Scientist: A histidine on one of the helices of the GlcG protein sits amid the site we want to cover, with acidic and hydrophobic neighbours. Our binder is an 80-residue miniprotein.

The target, GlcG: MQTTLNLGEAEARLAIDACVHALKTRGKAGVVAVGDSHGELLALWRTDGCALPPIVIAQNKVYTAARVRGPSGDLGRAAQIDGSDVHYHGDARYVGWDGGAPVIYNGQCIGAVAVSGLSGVEDLEIAHIGITAILNSLDA

The starting design: MEEKKKKAKKVVEEFEEFRKKLGKKPKSSKKASKEAKEQKKKLKEVGFDEEQLMIVLGLGLSIFFHPEAIEHLKRYLERL

Colleague: That histidine is the target's His128, and the binder's Leu59 rests against it. Every structure and outcome we discuss is computed, with nothing measured at the bench.

Scientist: The first trial edits the binder with p.Phe65Glu and p.Tyr76Trp. Is this variant predicted to be the better binder?

Colleague: No, predicted worse. In the parent, our best design so far, Phe65 on the third helix lies against the target's Ile104 and Gly107, and Tyr76 on the fourth against its Glu125. The variant has no reliable pose. A charge beside Ile104 seems unfavourable, but either edit could be responsible.

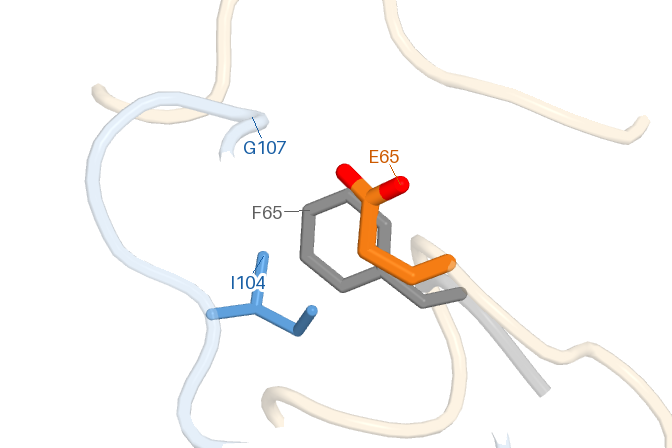
The p.Phe65Glu site by target Ile104 and Gly107, with the old side chain gray, the new one orange and target residues blue. Only one of the repeated predictions is pictured each time, with dashes for its possible hydrogen bonds; the text goes by what most predictions agree on, which may be fewer bonds.

Scientist: Where is p.Ile55Leu predicted to land relative to the parent?

Colleague: Below it. Ile55, on the third helix, nestles against the target's Glu125 and Ile129, and with leucine the docking becomes uncertain. The two are equally large, so shape probably matters.

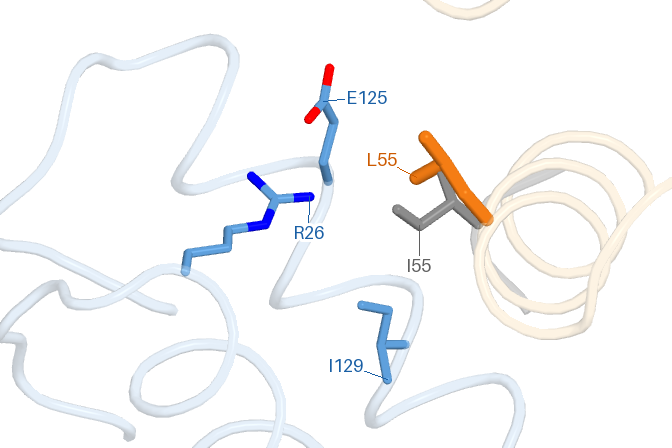
The p.Ile55Leu variant laid onto the parent's pose, by target Arg26, Glu125 and Ile129.

Scientist: Does p.Met54Leu with p.Glu68Ser outperform the parent in the predictions?

Colleague: No, they perform about alike. On the third helix, Leu54 keeps methionine's contacts with target Ile129 and Thr132 but not Ala133. On the fourth, Ser68 replaces a like-charge encounter with target Asp74 by a hydrogen bond. The binder's Ser29 loses its bond to target Asn106. Gains and losses may cancel, and the parent stays.

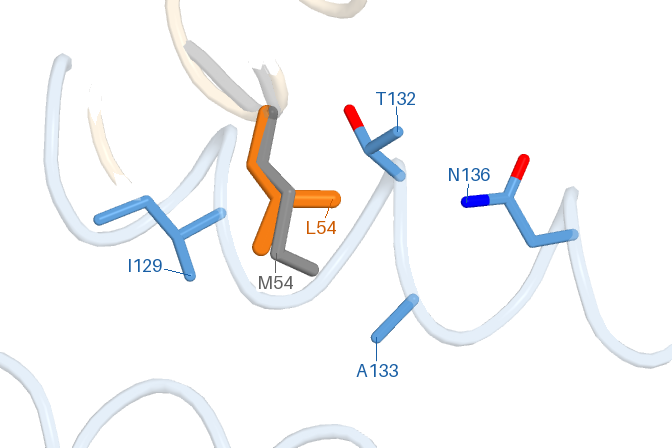
The p.Met54Leu site by target Ile129, Thr132 and Ala133.

Scientist: Does p.Ser33Met leave predicted binding unchanged?

Colleague: No, it goes up. Ser33, on the second helix, hydrogen-bonds to target Asp139, whereas methionine lies against both that residue and Leu135. The binder's Lys37 also gains a salt bridge to Asp139, and its Leu57 meets target Thr132. Covering the leucine plausibly outweighs the lost bond. This becomes the parent.

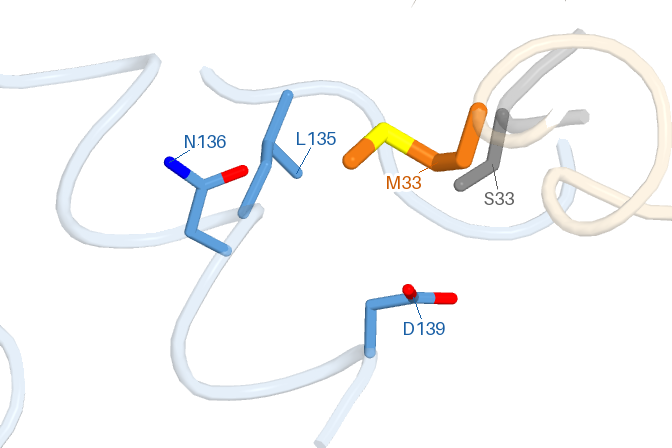
The p.Ser33Met site by target Leu135, Asn136 and Asp139.

Scientist: Is p.Met54Leu with p.Arg75Met likely to make the binder stickier?

Colleague: No, it is predicted less sticky, with no dependable pose. The parent's Met54 covers target Ile129, Thr132 and Ala133, while Arg75 on the fourth helix only grazes target Val121. Leucine was tolerated in different company, so the blame is unclear.

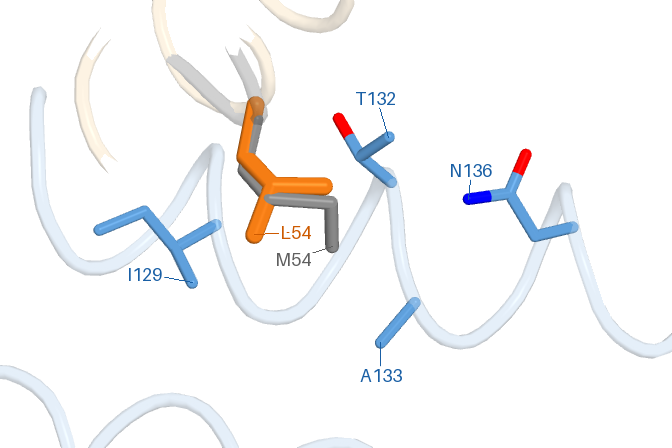
The p.Met54Leu site by target Ile129, Thr132, Ala133 and Asn136.

Scientist: How would you categorise the predicted effect of p.Leu57Tyr with p.His66Tyr?

Colleague: Affinity-enhancing, so both carry forward. Tyr57, on the third helix, touches target Thr132 as leucine does. In the binder's loop, His66 bonds to the backbone of target Arg69 and touches Gly70 and Pro71, whereas Tyr66 lies against Pro71 and Pro102. Binder Met33 gains target Tyr105 and binder Phe65 gains Arg69, though binder Gly58 loses a bond to His128. Aromatic rings suit prolines, but neither edit is tested alone.

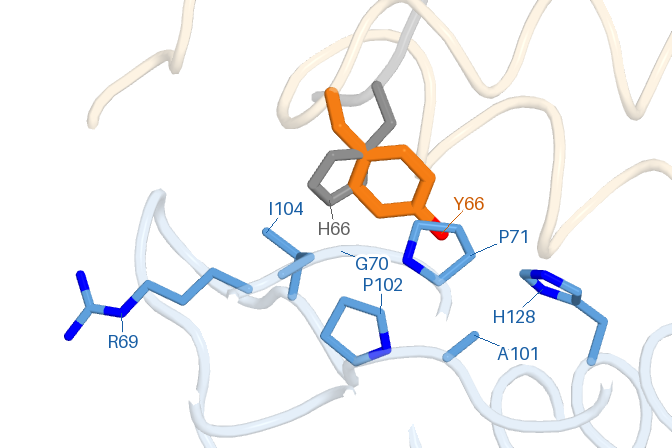
The p.His66Tyr site by target Arg69, Gly70, Pro71 and Pro102.

Scientist: Is the variant with p.Phe65Leu and p.Arg79Lys predicted to bind better?

Colleague: No, predicted far worse, with no convincing pose. The parent's Phe65 spans target Arg69, Ile104 and Gly107. Its Arg79, on the fourth helix, touches target Val121 and forms a salt bridge with Glu125. Both edits keep the general chemistry, so lost reach in either might be the cause.

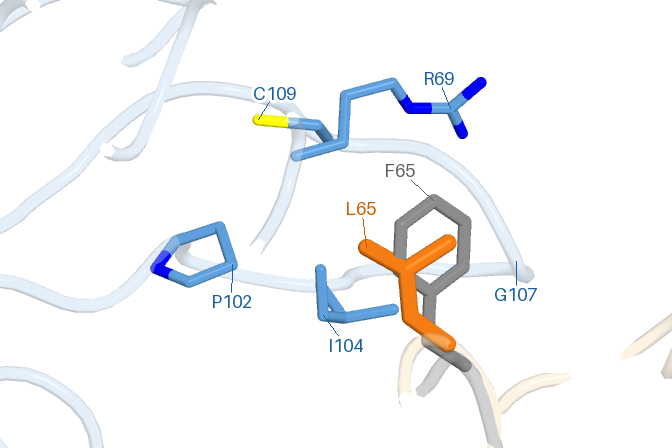
The p.Phe65Leu site by target Arg69, Ile104 and Gly107.

Scientist: Where do the predictions put p.His72Trp?

Colleague: Far below the parent. His72, on the fourth helix, hydrogen-bonds to target Asp74 and touches Leu124. With tryptophan in this parent, no trustworthy pose emerges, so the contacts cannot tell us why.

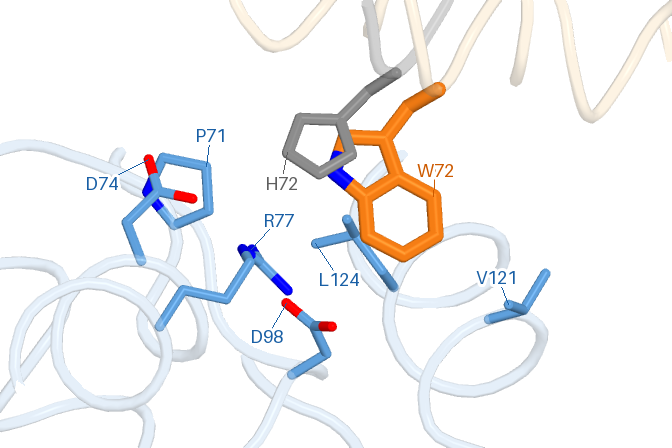
The p.His72Trp site by target Pro71, Asp74 and Leu124.

Scientist: Is p.Tyr66Val with p.Tyr76His expected to outperform the parent?

Colleague: No, it underperforms badly, and its placement is uncertain. The parent's tyrosines cover the target's Pro71 and Pro102 from position 66, and its Glu125 from position 76. Smaller side chains probably cover less, though I cannot separate their effects.

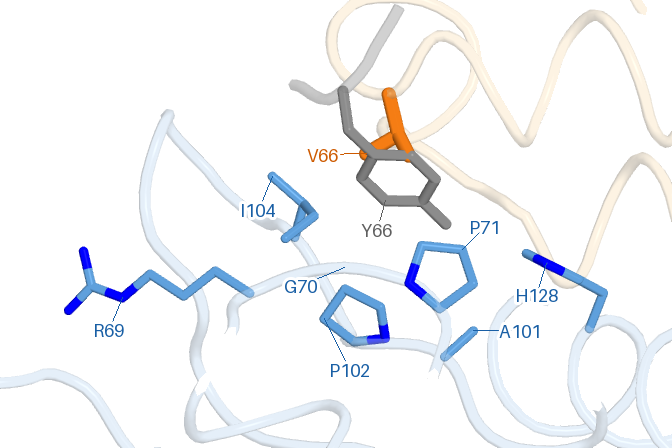
The p.Tyr66Val variant laid onto the parent's pose, by target Pro71, Pro102 and His128.

Scientist: Do p.Glu68Gln and p.Arg75Glu leave predicted binding unchanged?

Colleague: No, it rises, giving a new parent. Position 68 only brushes target Asp74 before and after, and position 75 has no lasting contact either way. Binder Leu61 gains target Leu135 and binder Phe65 gains Gln108, while His72 loses target Leu124. Removing a negative charge near Asp74 may help, but the contacts explain little.

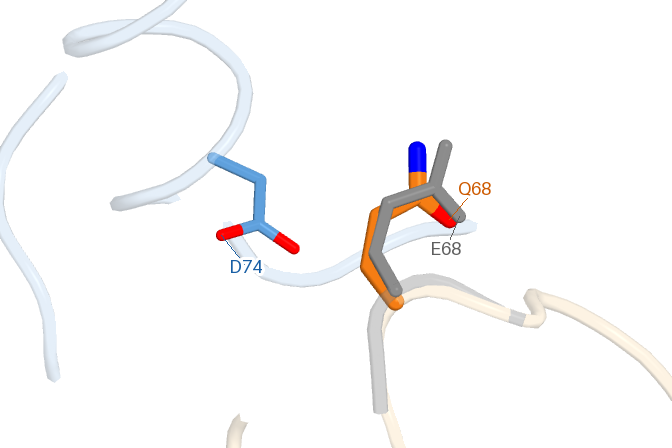
The p.Glu68Gln site by target Asp74.

Scientist: Are p.Lys40Val and p.His72Trp together likely to make it stickier?

Colleague: Yes, predicted stickier, and both are kept. Position 40 on the second helix makes no lasting target contact as either residue. Trp72 trades histidine's bond to target Asp74 for packing against Pro71, Asp98 and Leu124. Binder Tyr66 now bonds to target His128 and binder Gln68 meets Arg77, while the fresh contacts of Leu61 and Phe65 go, as does Phe65's with Arg69.

Scientist: Yet that same tryptophan fared badly before.

Colleague: Yes, but the binder now also has Val40, Gln68 and Glu75. The ring's effect apparently depends on that background, and we cannot say which part matters.

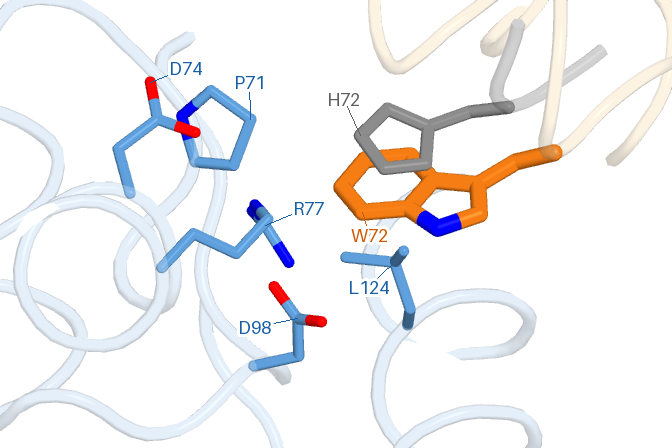
The p.His72Trp site by target Pro71, Asp98 and Leu124.

Scientist: Which predicted category does p.Met33Arg fall into?

Colleague: Affinity-reducing. Arginine forms a salt bridge with target Asp139 and a hydrogen bond with Asn106, and binder Ser62 gains a bond to His128. But methionine's packing against target Tyr105 and Leu135 goes, as does binder Ser29's against Tyr105. The hydrophobic cover seems worth more.

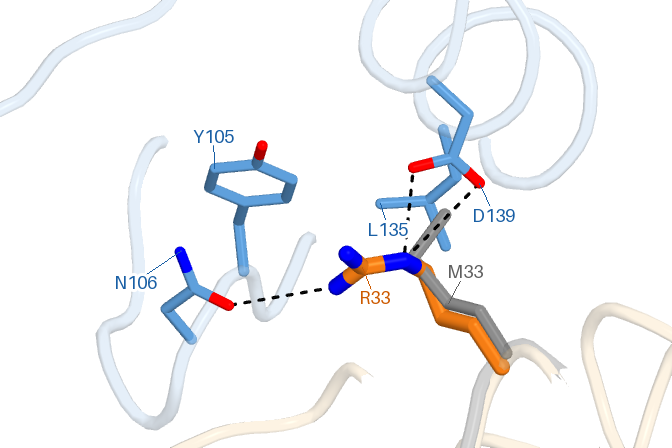
The p.Met33Arg site by target Tyr105, Asn106, Leu135 and Asp139.

Scientist: Is the variant with p.Glu51His and p.Arg79Tyr predicted to be the better binder?

Colleague: No, predicted much worse, without a credible pose. The parent's Glu51, on the third helix, pairs with target Arg26 and touches Ile129, while its Arg79 pairs with target Glu125. Each edit removes a complementary charge, and either loss could matter.

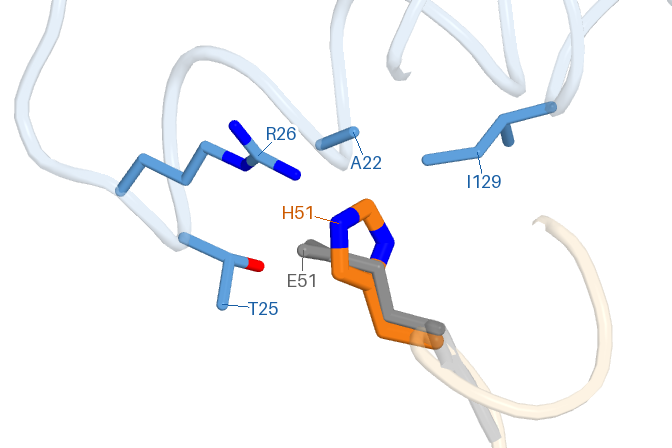
The p.Glu51His variant laid onto the parent's pose, by target Arg26 and Ile129.

Scientist: Where is p.Gly58Asn expected to land?

Colleague: Far below the parent, with no settled pose. Gly58, on the third helix, comes close enough for a backbone hydrogen bond with target Thr132. There is probably no room for asparagine's side chain between the helices.

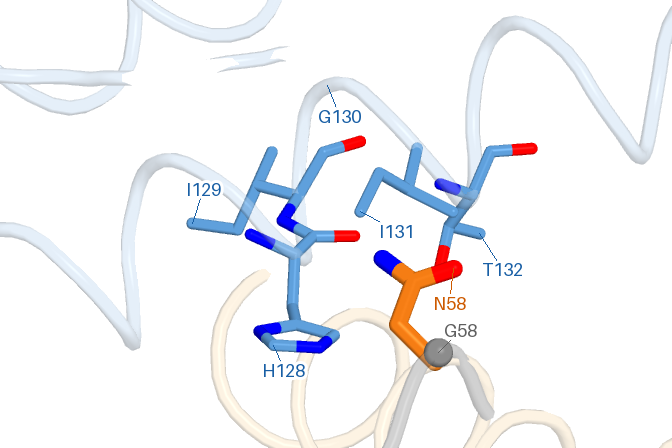
The p.Gly58Asn variant laid onto the parent's pose, by target His128, Ile129 and Thr132.

Scientist: Does p.Phe65Asp outperform the parent in the modelling?

Colleague: No, it falls far short. Aspartate still touches target Ile104 but loses phenylalanine's contact with Gly107. A short, charged side chain seems a poor cover for this nonpolar patch, which fits the earlier glutamate result too.

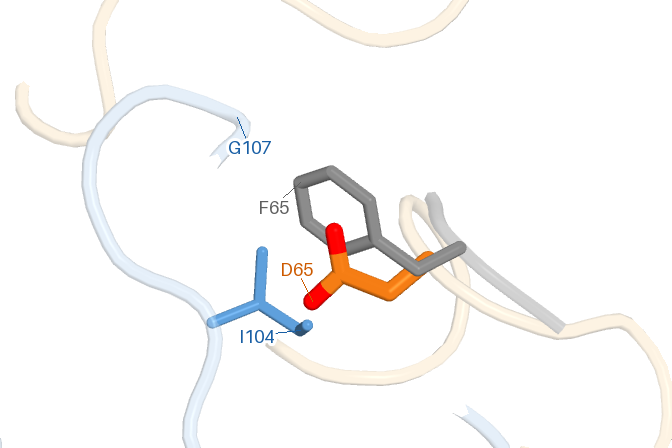
The p.Phe65Asp site by target Ile104 and Gly107.

Scientist: Does p.Met33Lys leave computed binding unchanged?

Colleague: No, it drops sharply. Lysine pairs with target Asp139 but gives up Tyr105 and Leu135. The binder's Lys37 loses its own bridge to Asp139, and its Ser29 loses Tyr105. As with arginine, charge pairing does not seem to repay the lost packing.

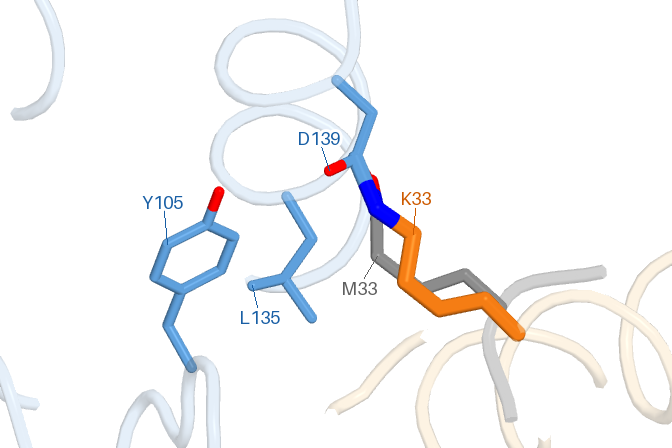
The p.Met33Lys site by target Tyr105, Leu135 and Asp139.

Scientist: Is p.Ile55Glu likely to make the binder stickier?

Colleague: No, predicted far less sticky, and the docking is unresolved. Glutamate would put a charge where isoleucine meets the target's hydrophobic Ile129 and acidic Glu125. Repulsion plausibly adds to the shape problem that leucine suggests.

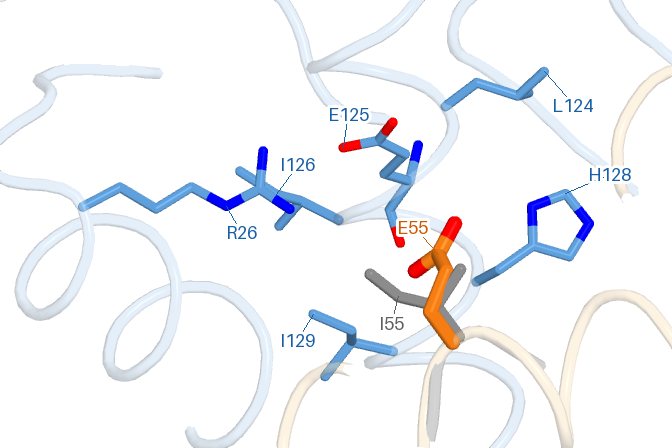
The p.Ile55Glu variant laid onto the parent's pose, by target Glu125, His128 and Ile129.

Scientist: How do the predictions categorise p.Phe65Trp?

Colleague: Roughly affinity-neutral. Tryptophan keeps target Ile104 and Gly107, adds Arg69 and Gln108, and bonds to Arg69's backbone, while binder Gln68 loses target Arg77. A larger ring appears acceptable without being an advantage, so Phe65 stays.

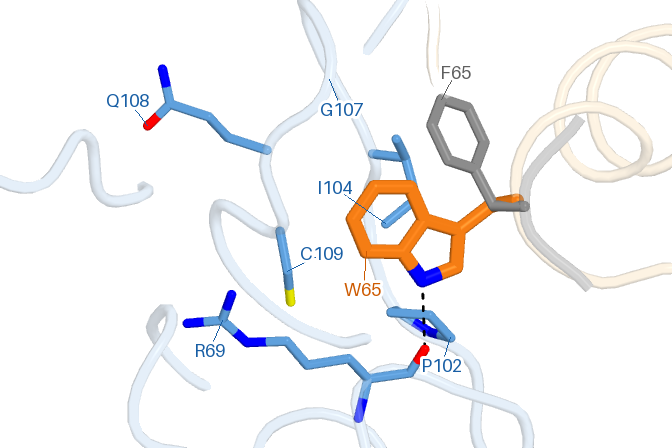
The p.Phe65Trp site by target Arg69, Ile104, Gly107 and Gln108.

Scientist: Is the p.Trp72Phe variant predicted to be the better binder?

Colleague: No, predicted comparable, so Trp72 stays. Phenylalanine keeps target Pro71 and Leu124 and exchanges Asp98 for Arg77. Binder Phe65 gains target Arg69, and binder Tyr66 gains Gly70. Either ring seems to serve in this background.

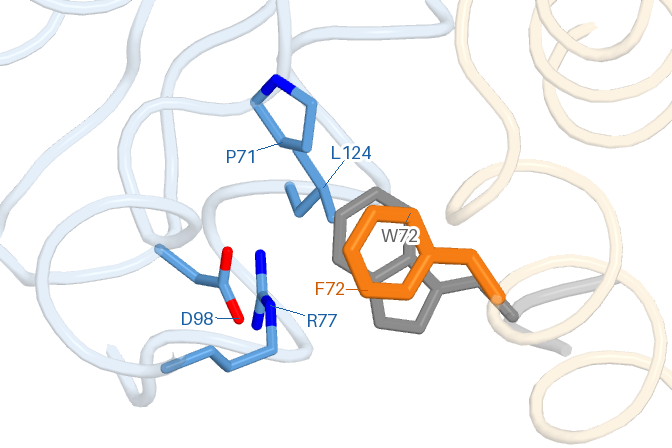
The p.Trp72Phe site by target Pro71, Arg77, Asp98 and Leu124.

Scientist: Which design comes out best overall?

Colleague: The one carrying p.Ser33Met, p.Lys40Val, p.Leu57Tyr, p.His66Tyr, p.Glu68Gln, p.His72Trp and p.Arg75Glu. It is predicted to bind far better than the start, with a confidently modelled interface.

Its sequence: MEEKKKKAKKVVEEFEEFRKKLGKKPKSSKKAMKEAKEQVKKLKEVGFDEEQLMIVYGLGLSIFFYPQAIEWLKEYLERL

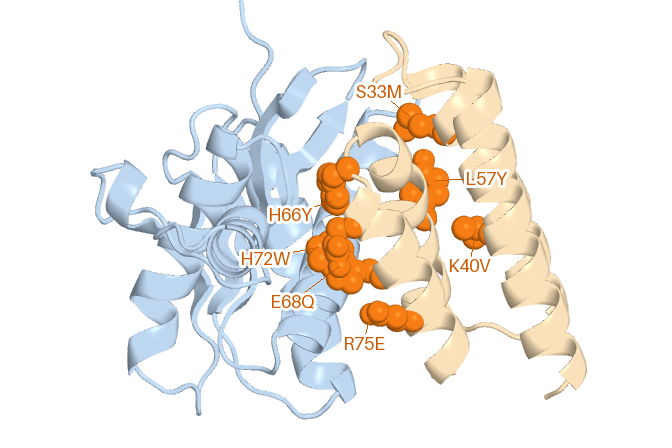
The whole final complex, with the target pale blue, the binder pale orange and side chains that differ from the start as orange spheres.

Scientist: So what does this target want from a binder?

Colleague: The predictions favour a close fit along the target helix bearing His128, Ile129 and Thr132, made by the binder's Met54, Ile55, Tyr57, Gly58 and Leu59. Around that, they favour methionine at binder position 33 for target Tyr105 and Leu135, and an aromatic ring at 65 for Ile104 and Gly107. The best design also sets Tyr66 against the target's prolines and Tyr76 against its Glu125, though those rings are only edited in pairs. Tryptophan or phenylalanine suits position 72, but only the later background supports that. The modelled salt bridges join binder Lys37, Glu51 and Arg79 to target Asp139, Arg26 and Glu125 respectively, and seem worth keeping.

The predictions argue against positive charge at binder position 33, acids at 55 or 65, and added bulk at 58. Even leucine for Ile55 is disfavoured, and a new salt bridge appears a poor trade for hydrophobic packing.